Mutating an antibody Fv against a winged helix-turn-helix regulator

The target was a winged helix-turn-helix transcriptional regulator from an Anaerolineae bacterium.

Target sequence: MEDLSHSDAERQADIFSVLSNPKRILILRALAEGELSVGDVAQMVDISMQNASHHLRLMKDKGILIRHRKGQSIFYQIAAPEIVAGILEMDPDPAELKDE

Starting Fv, numbered sequentially along each chain: VH: EVQLQESGPSLVKPSQTLSLTCSVTGDSVGYGAWSWIRKFPGNKLEYMGYIRRAGIINYHPSLKSRISITRDTSKNQYYLQLNSVTTEDTATYYCARQNKGYWGQGTSVTVSS VL: DIVLTQSPATLSVTPGDSVSLSCRASQSVNKALHWYQQKSHESPRLLIKYASILQSGIPSRFSGSGSGTDFTLSINSVETEDFGMYFCQQFFDSVITFGGGTKLEIK

All structures and changes in binding described here were computed by a model, and none was measured.

The first mutant, light-chain p.Ser94Leu, was predicted to be tolerated. Leucine kept the backbone hydrogen bond to target Glu35, gave up serine's bond to target Lys70, and packed against target Glu35 and Phe75. The new packing may have offset the lost bond, and the starting design remained the reference.

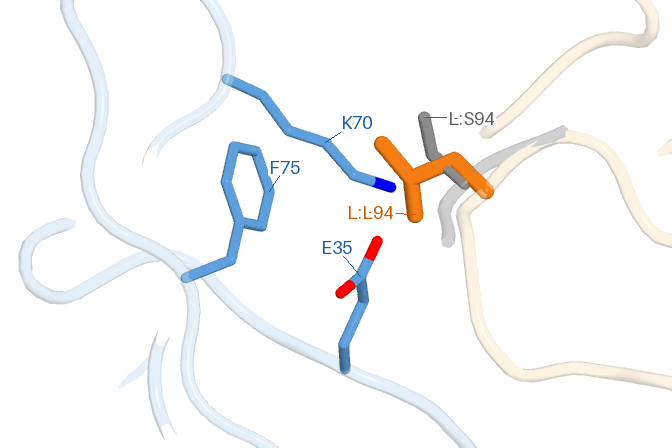
Light-chain p.Ser94Leu, with the old side chain in gray, the new one in orange, and target Glu35, Lys70 and Phe75 in blue. These views use one predicted model apiece and draw its polar contacts as dashes; some don't hold up in repeat predictions, and the text doesn't count them.

Light-chain p.Phe91Tyr was predicted to be severely damaging. Phenylalanine had rested against Gly34 in a target loop, whereas the mutant could not be placed reliably on the target. Glycine lets a ring approach the backbone closely, so there may have been no room for an added hydroxyl.

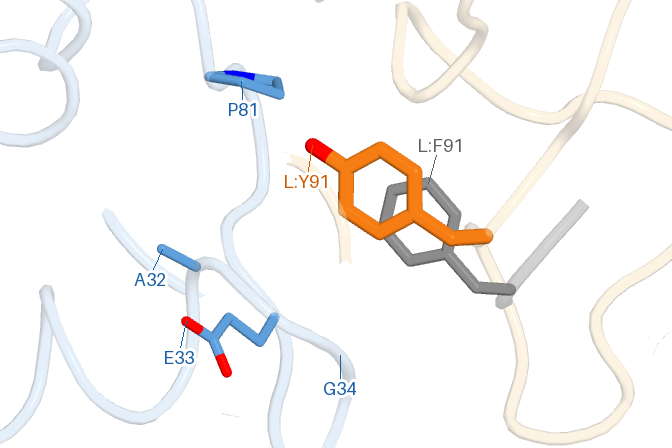
Light-chain p.Phe91Tyr beside target Ala32, Glu33, Gly34 and Pro81.

Heavy-chain p.Arg53His was predicted to be advantageous and became the reference. Histidine preserved arginine's hydrogen bond to the backbone of target Met44 and also packed against that residue, suggesting that a compact polar ring could serve both purposes. Elsewhere, heavy-chain Tyr31 gained contact with target Asp93 and Pro94.

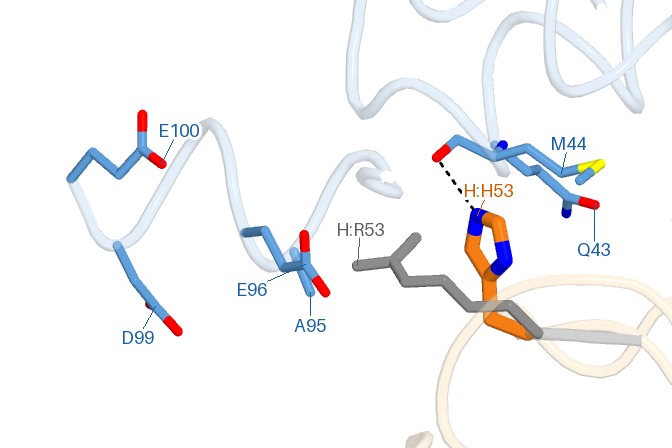
Heavy-chain p.Arg53His with target Gln43, Met44, Glu96 and Glu100.

For heavy-chain p.Tyr31His, the prediction was neutral, and the reference stood. The ring's contacts shifted from target Asp93 and Pro94 to Pro94 and Leu97, while the light chain lost some packing on target Glu82 and Leu88. Either ring apparently suited this end of the target.

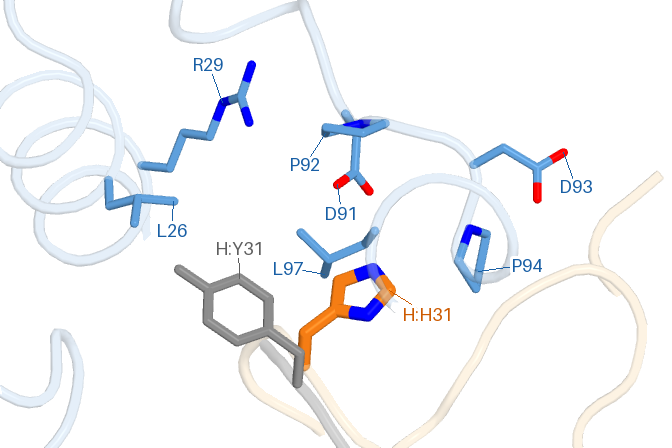
Heavy-chain p.Tyr31His near target Asp93, Pro94 and Leu97.

Light-chain p.Lys31Met was predicted to be tolerated and was not retained. Methionine still lay against target Pro81 but lost lysine's salt bridge and packing with target Glu82. A new backbone hydrogen bond from heavy-chain Ala54 to target Gln43 may have compensated, or the bridge may have contributed little.

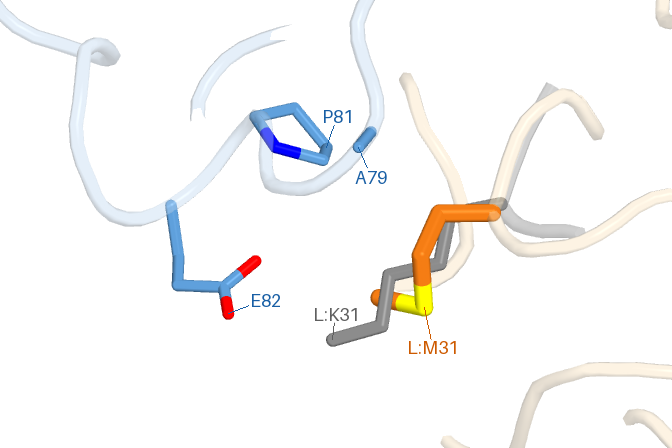
Light-chain p.Lys31Met with target Ala79, Pro81 and Glu82.

A strongly damaging effect was predicted for heavy-chain p.Ala33Arg. Alanine had packed against target Glu33, and with arginine no dependable model of the complex emerged. Although the charges were complementary, the long side chain probably did not fit a space that suited a methyl group.

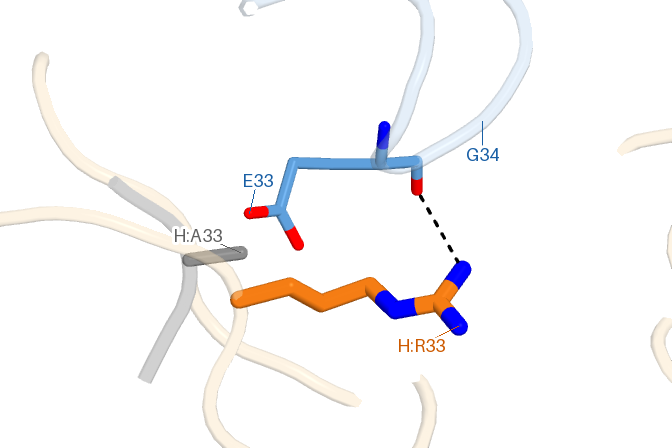
Heavy-chain p.Ala33Arg beside target Glu33 and Gly34.

Light-chain p.Phe92Gln was predicted to be damaging. Phenylalanine had packed against Gln77 on a target strand and bonded to it through the backbone, whereas glutamine offered hydrogen bonding alone. Some packing on target Asp93 and Glu82 also disappeared, although heavy-chain Ala54 gained a bond to target Gln43. A polar contact seemed a poor substitute for the ring's surface.

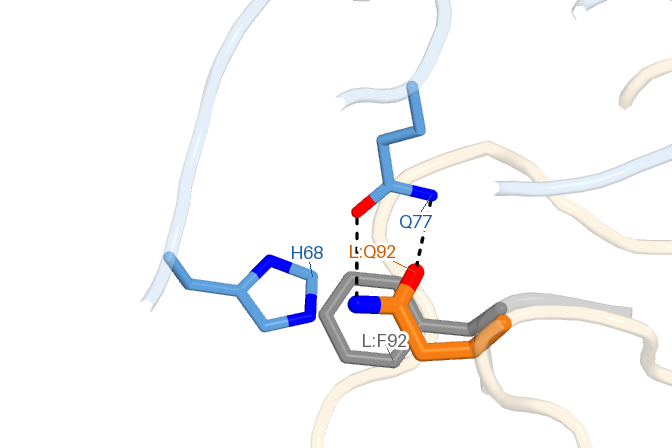
Light-chain p.Phe92Gln with target His68 and Gln77.

Light-chain p.Ser52Leu left predicted binding essentially unchanged, so serine stayed. Its hydrogen bond to target Glu82 gave way to a glancing contact from leucine, and light-chain Lys31 stopped packing against the same glutamate. These interactions appeared dispensable.

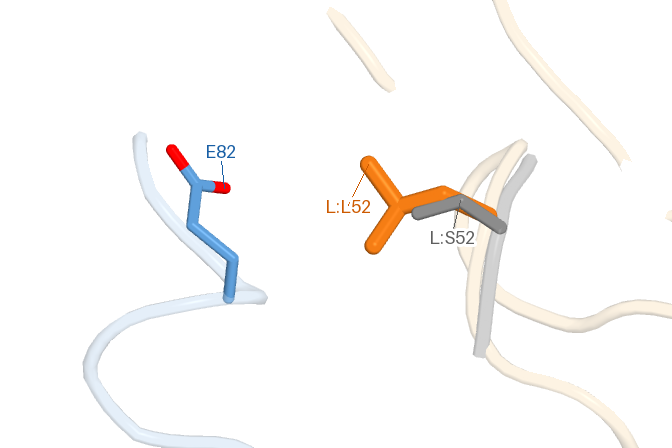
Light-chain p.Ser52Leu next to target Glu82.

The light-chain p.Lys31Gln mutant was predicted to be tolerated, without displacing the reference. Glutamine maintained contact with target Pro81 and replaced the salt bridge to target Glu82 with a hydrogen bond. Together with the methionine mutant, this suggested that the position did not need a positive charge.

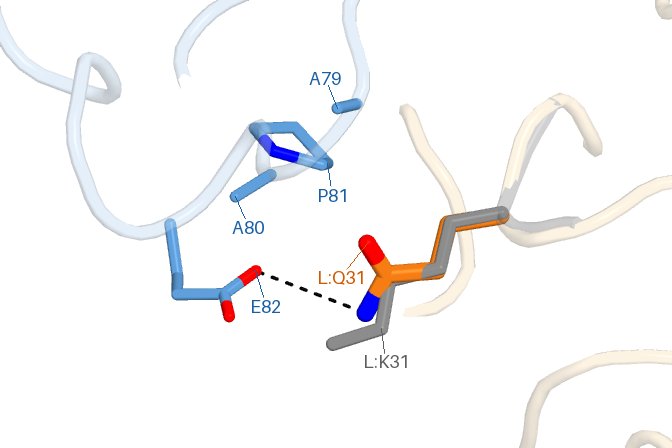
Light-chain p.Lys31Gln alongside target Ala79, Ala80, Pro81 and Glu82.

Light-chain p.Tyr50Met was predicted to be highly damaging. Tyrosine had packed against target Ala32, Ile78, Pro81 and Leu88 and hydrogen-bonded to the backbone of target Leu31 and Ala32. The mutant had no well-defined binding arrangement, which left open whether the ring or its hydroxyl was the important loss.

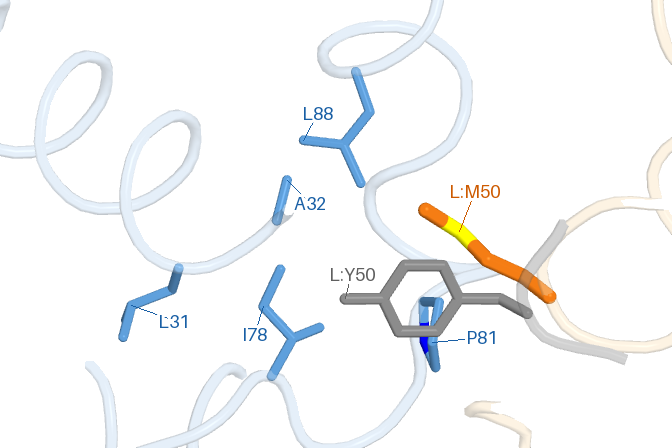
Light-chain p.Tyr50Met among target Leu31, Ala32, Ile78, Pro81 and Leu88.

Light-chain p.Tyr50Phe was predicted to be advantageous and joined heavy-chain His53 in the reference. Phenylalanine surrendered the hydrogen bonds but kept the packing on target Ala32, Ile78, Pro81 and Leu88. In this nonpolar patch, burying a hydroxyl may have cost more than its bonds repaid. Meanwhile, heavy-chain Arg52 gained a hydrogen bond to the backbone of target Gly34, and heavy-chain Tyr31 lost contact with target Asp93.

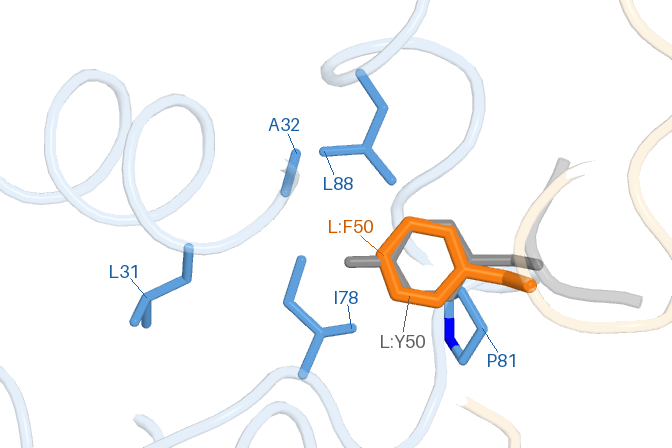
Light-chain p.Tyr50Phe among target Leu31, Ala32, Ile78, Pro81 and Leu88.

For light-chain p.Phe50Val, the predicted effect was severely damaging. No reliable complex was obtained, and the short, branched valine presumably could not span the patch that phenylalanine had covered. Since methionine had also fared badly, the site seemed to require an aromatic ring as well as hydrophobicity.

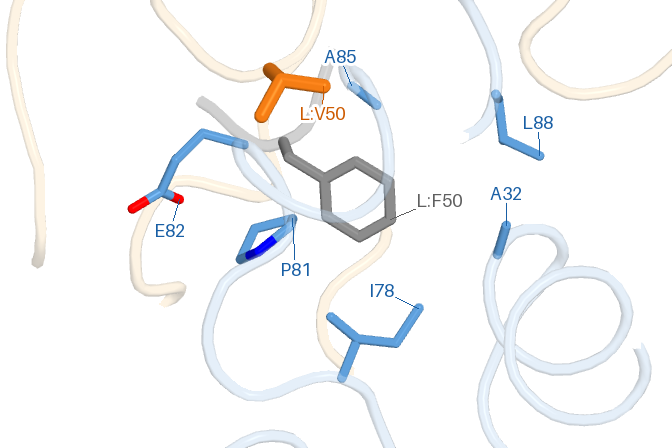
Light-chain p.Phe50Val with target Ala32, Ile78, Pro81 and Leu88.

Heavy-chain p.Tyr102Arg was predicted to be neutral and was set aside. Neither side chain touched the target consistently, which probably explained the indifference. Elsewhere, light-chain Lys49 gained a salt bridge to target Glu89, while heavy-chain Arg52 lost its bond to target Gly34.

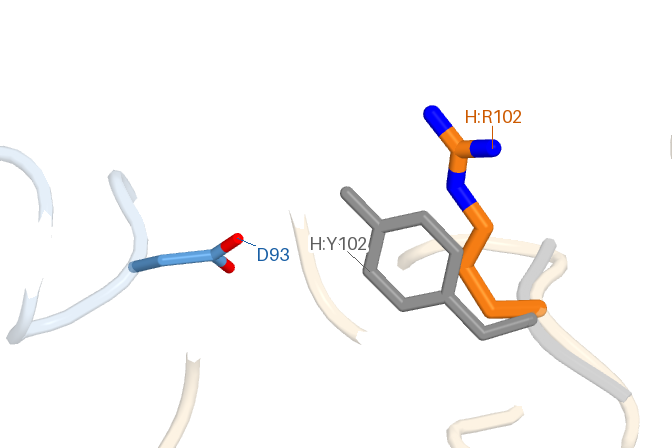
Heavy-chain p.Tyr102Arg shown with target Asp93.

An advantageous effect was predicted for heavy-chain p.Asn99Ile, which was carried into the reference. Both residues packed against target Glu33, so the local contacts did not explain the gain. A salt bridge that formed between light-chain Lys49 and target Glu89 may have contributed.

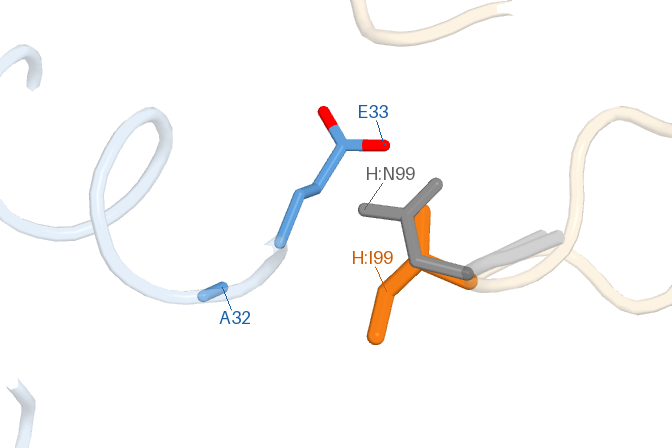
Heavy-chain p.Asn99Ile beside target Ala32 and Glu33.

Light-chain p.Phe92Leu was predicted to be damaging. Leucine only grazed target Glu35 and Gln77, losing phenylalanine's packing and backbone bond to the latter. Light-chain Asp93 gained a salt bridge to target Lys70, but other polar links to target Gly34, Glu35 and Glu89 were lost. As with glutamine, the result pointed to a need for the flat ring against target Gln77.

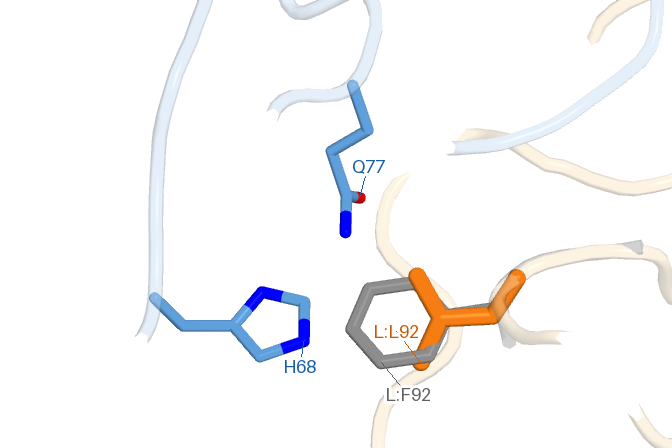
Light-chain p.Phe92Leu with target His68 and Gln77.

Light-chain p.Ile96Trp was predicted to be advantageous, and this mutant became the reference. Isoleucine had made no persistent contact with the target, whereas tryptophan packed against target Glu33. The large indole probably filled space that the smaller side chain had left empty.

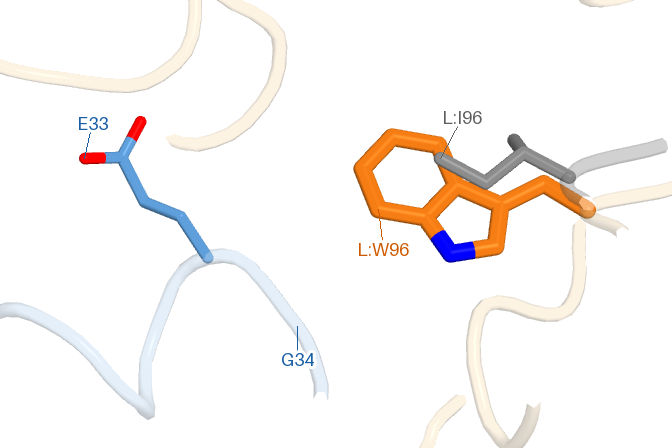
Light-chain p.Ile96Trp near target Glu33 and Gly34.

Heavy-chain p.Tyr31Trp was predicted to be tolerated, leaving the reference unchanged. Tyrosine had by then lain against target Asp91 and Leu97, while tryptophan reached target Ala30, Met44, Pro92 and Leu97. Heavy-chain Ala54 lost its own packing on target Met44, so the larger ring may merely have redistributed contact.

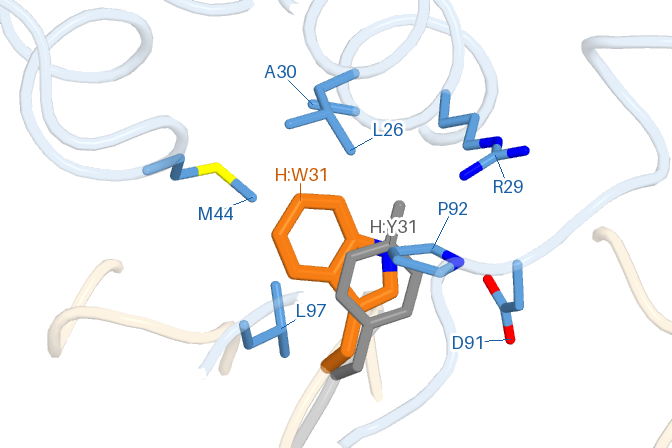
Heavy-chain p.Tyr31Trp with target Ala30, Met44, Asp91, Pro92 and Leu97.

The best design combined heavy-chain p.Arg53His + p.Asn99Ile with light-chain p.Tyr50Phe + p.Ile96Trp. Together these mutations were predicted to be strongly advantageous over the starting Fv, and the interface was modelled with confidence.

Final Fv: VH: EVQLQESGPSLVKPSQTLSLTCSVTGDSVGYGAWSWIRKFPGNKLEYMGYIRHAGIINYHPSLKSRISITRDTSKNQYYLQLNSVTTEDTATYYCARQIKGYWGQGTSVTVSS VL: DIVLTQSPATLSVTPGDSVSLSCRASQSVNKALHWYQQKSHESPRLLIKFASILQSGIPSRFSGSGSGTDFTLSINSVETEDFGMYFCQQFFDSVWTFGGGTKLEIK

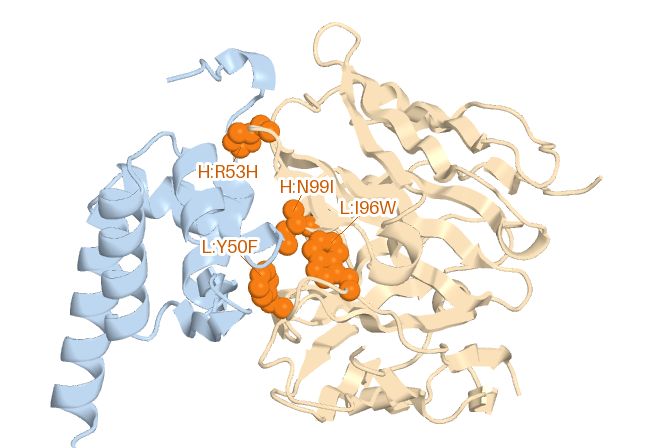
The final complex, with the target in pale blue, the Fv in pale orange and the mutated side chains as orange spheres.

Overall, the predictions favored a binder that surrounded target Glu33, with a salt bridge from heavy-chain Arg97, a small residue at heavy-chain position 33, and nonpolar bulk from heavy-chain Ile99 and light-chain Trp96. They favored an aromatic ring, preferably phenylalanine, at light-chain position 50 against target Ala32, Ile78, Pro81 and Leu88. Phenylalanine was also preferred at light-chain position 91 and, against target Gln77, at position 92. At target Met44, they favored heavy-chain His53, which both packed and hydrogen-bonded. Heavy-chain Arg52, Ala54 and Ile56 also touched that methionine, although they, like Arg97, were never varied.

The predictions were largely indifferent to the mutations tried at heavy-chain positions 31 and 102 and light-chain positions 31, 52 and 94, including those that removed polar contacts with target Glu82. They argued against placing arginine at heavy-chain position 33, adding a hydroxyl to light-chain Phe91, or giving up the aromatic ring at light-chain position 50 or 92.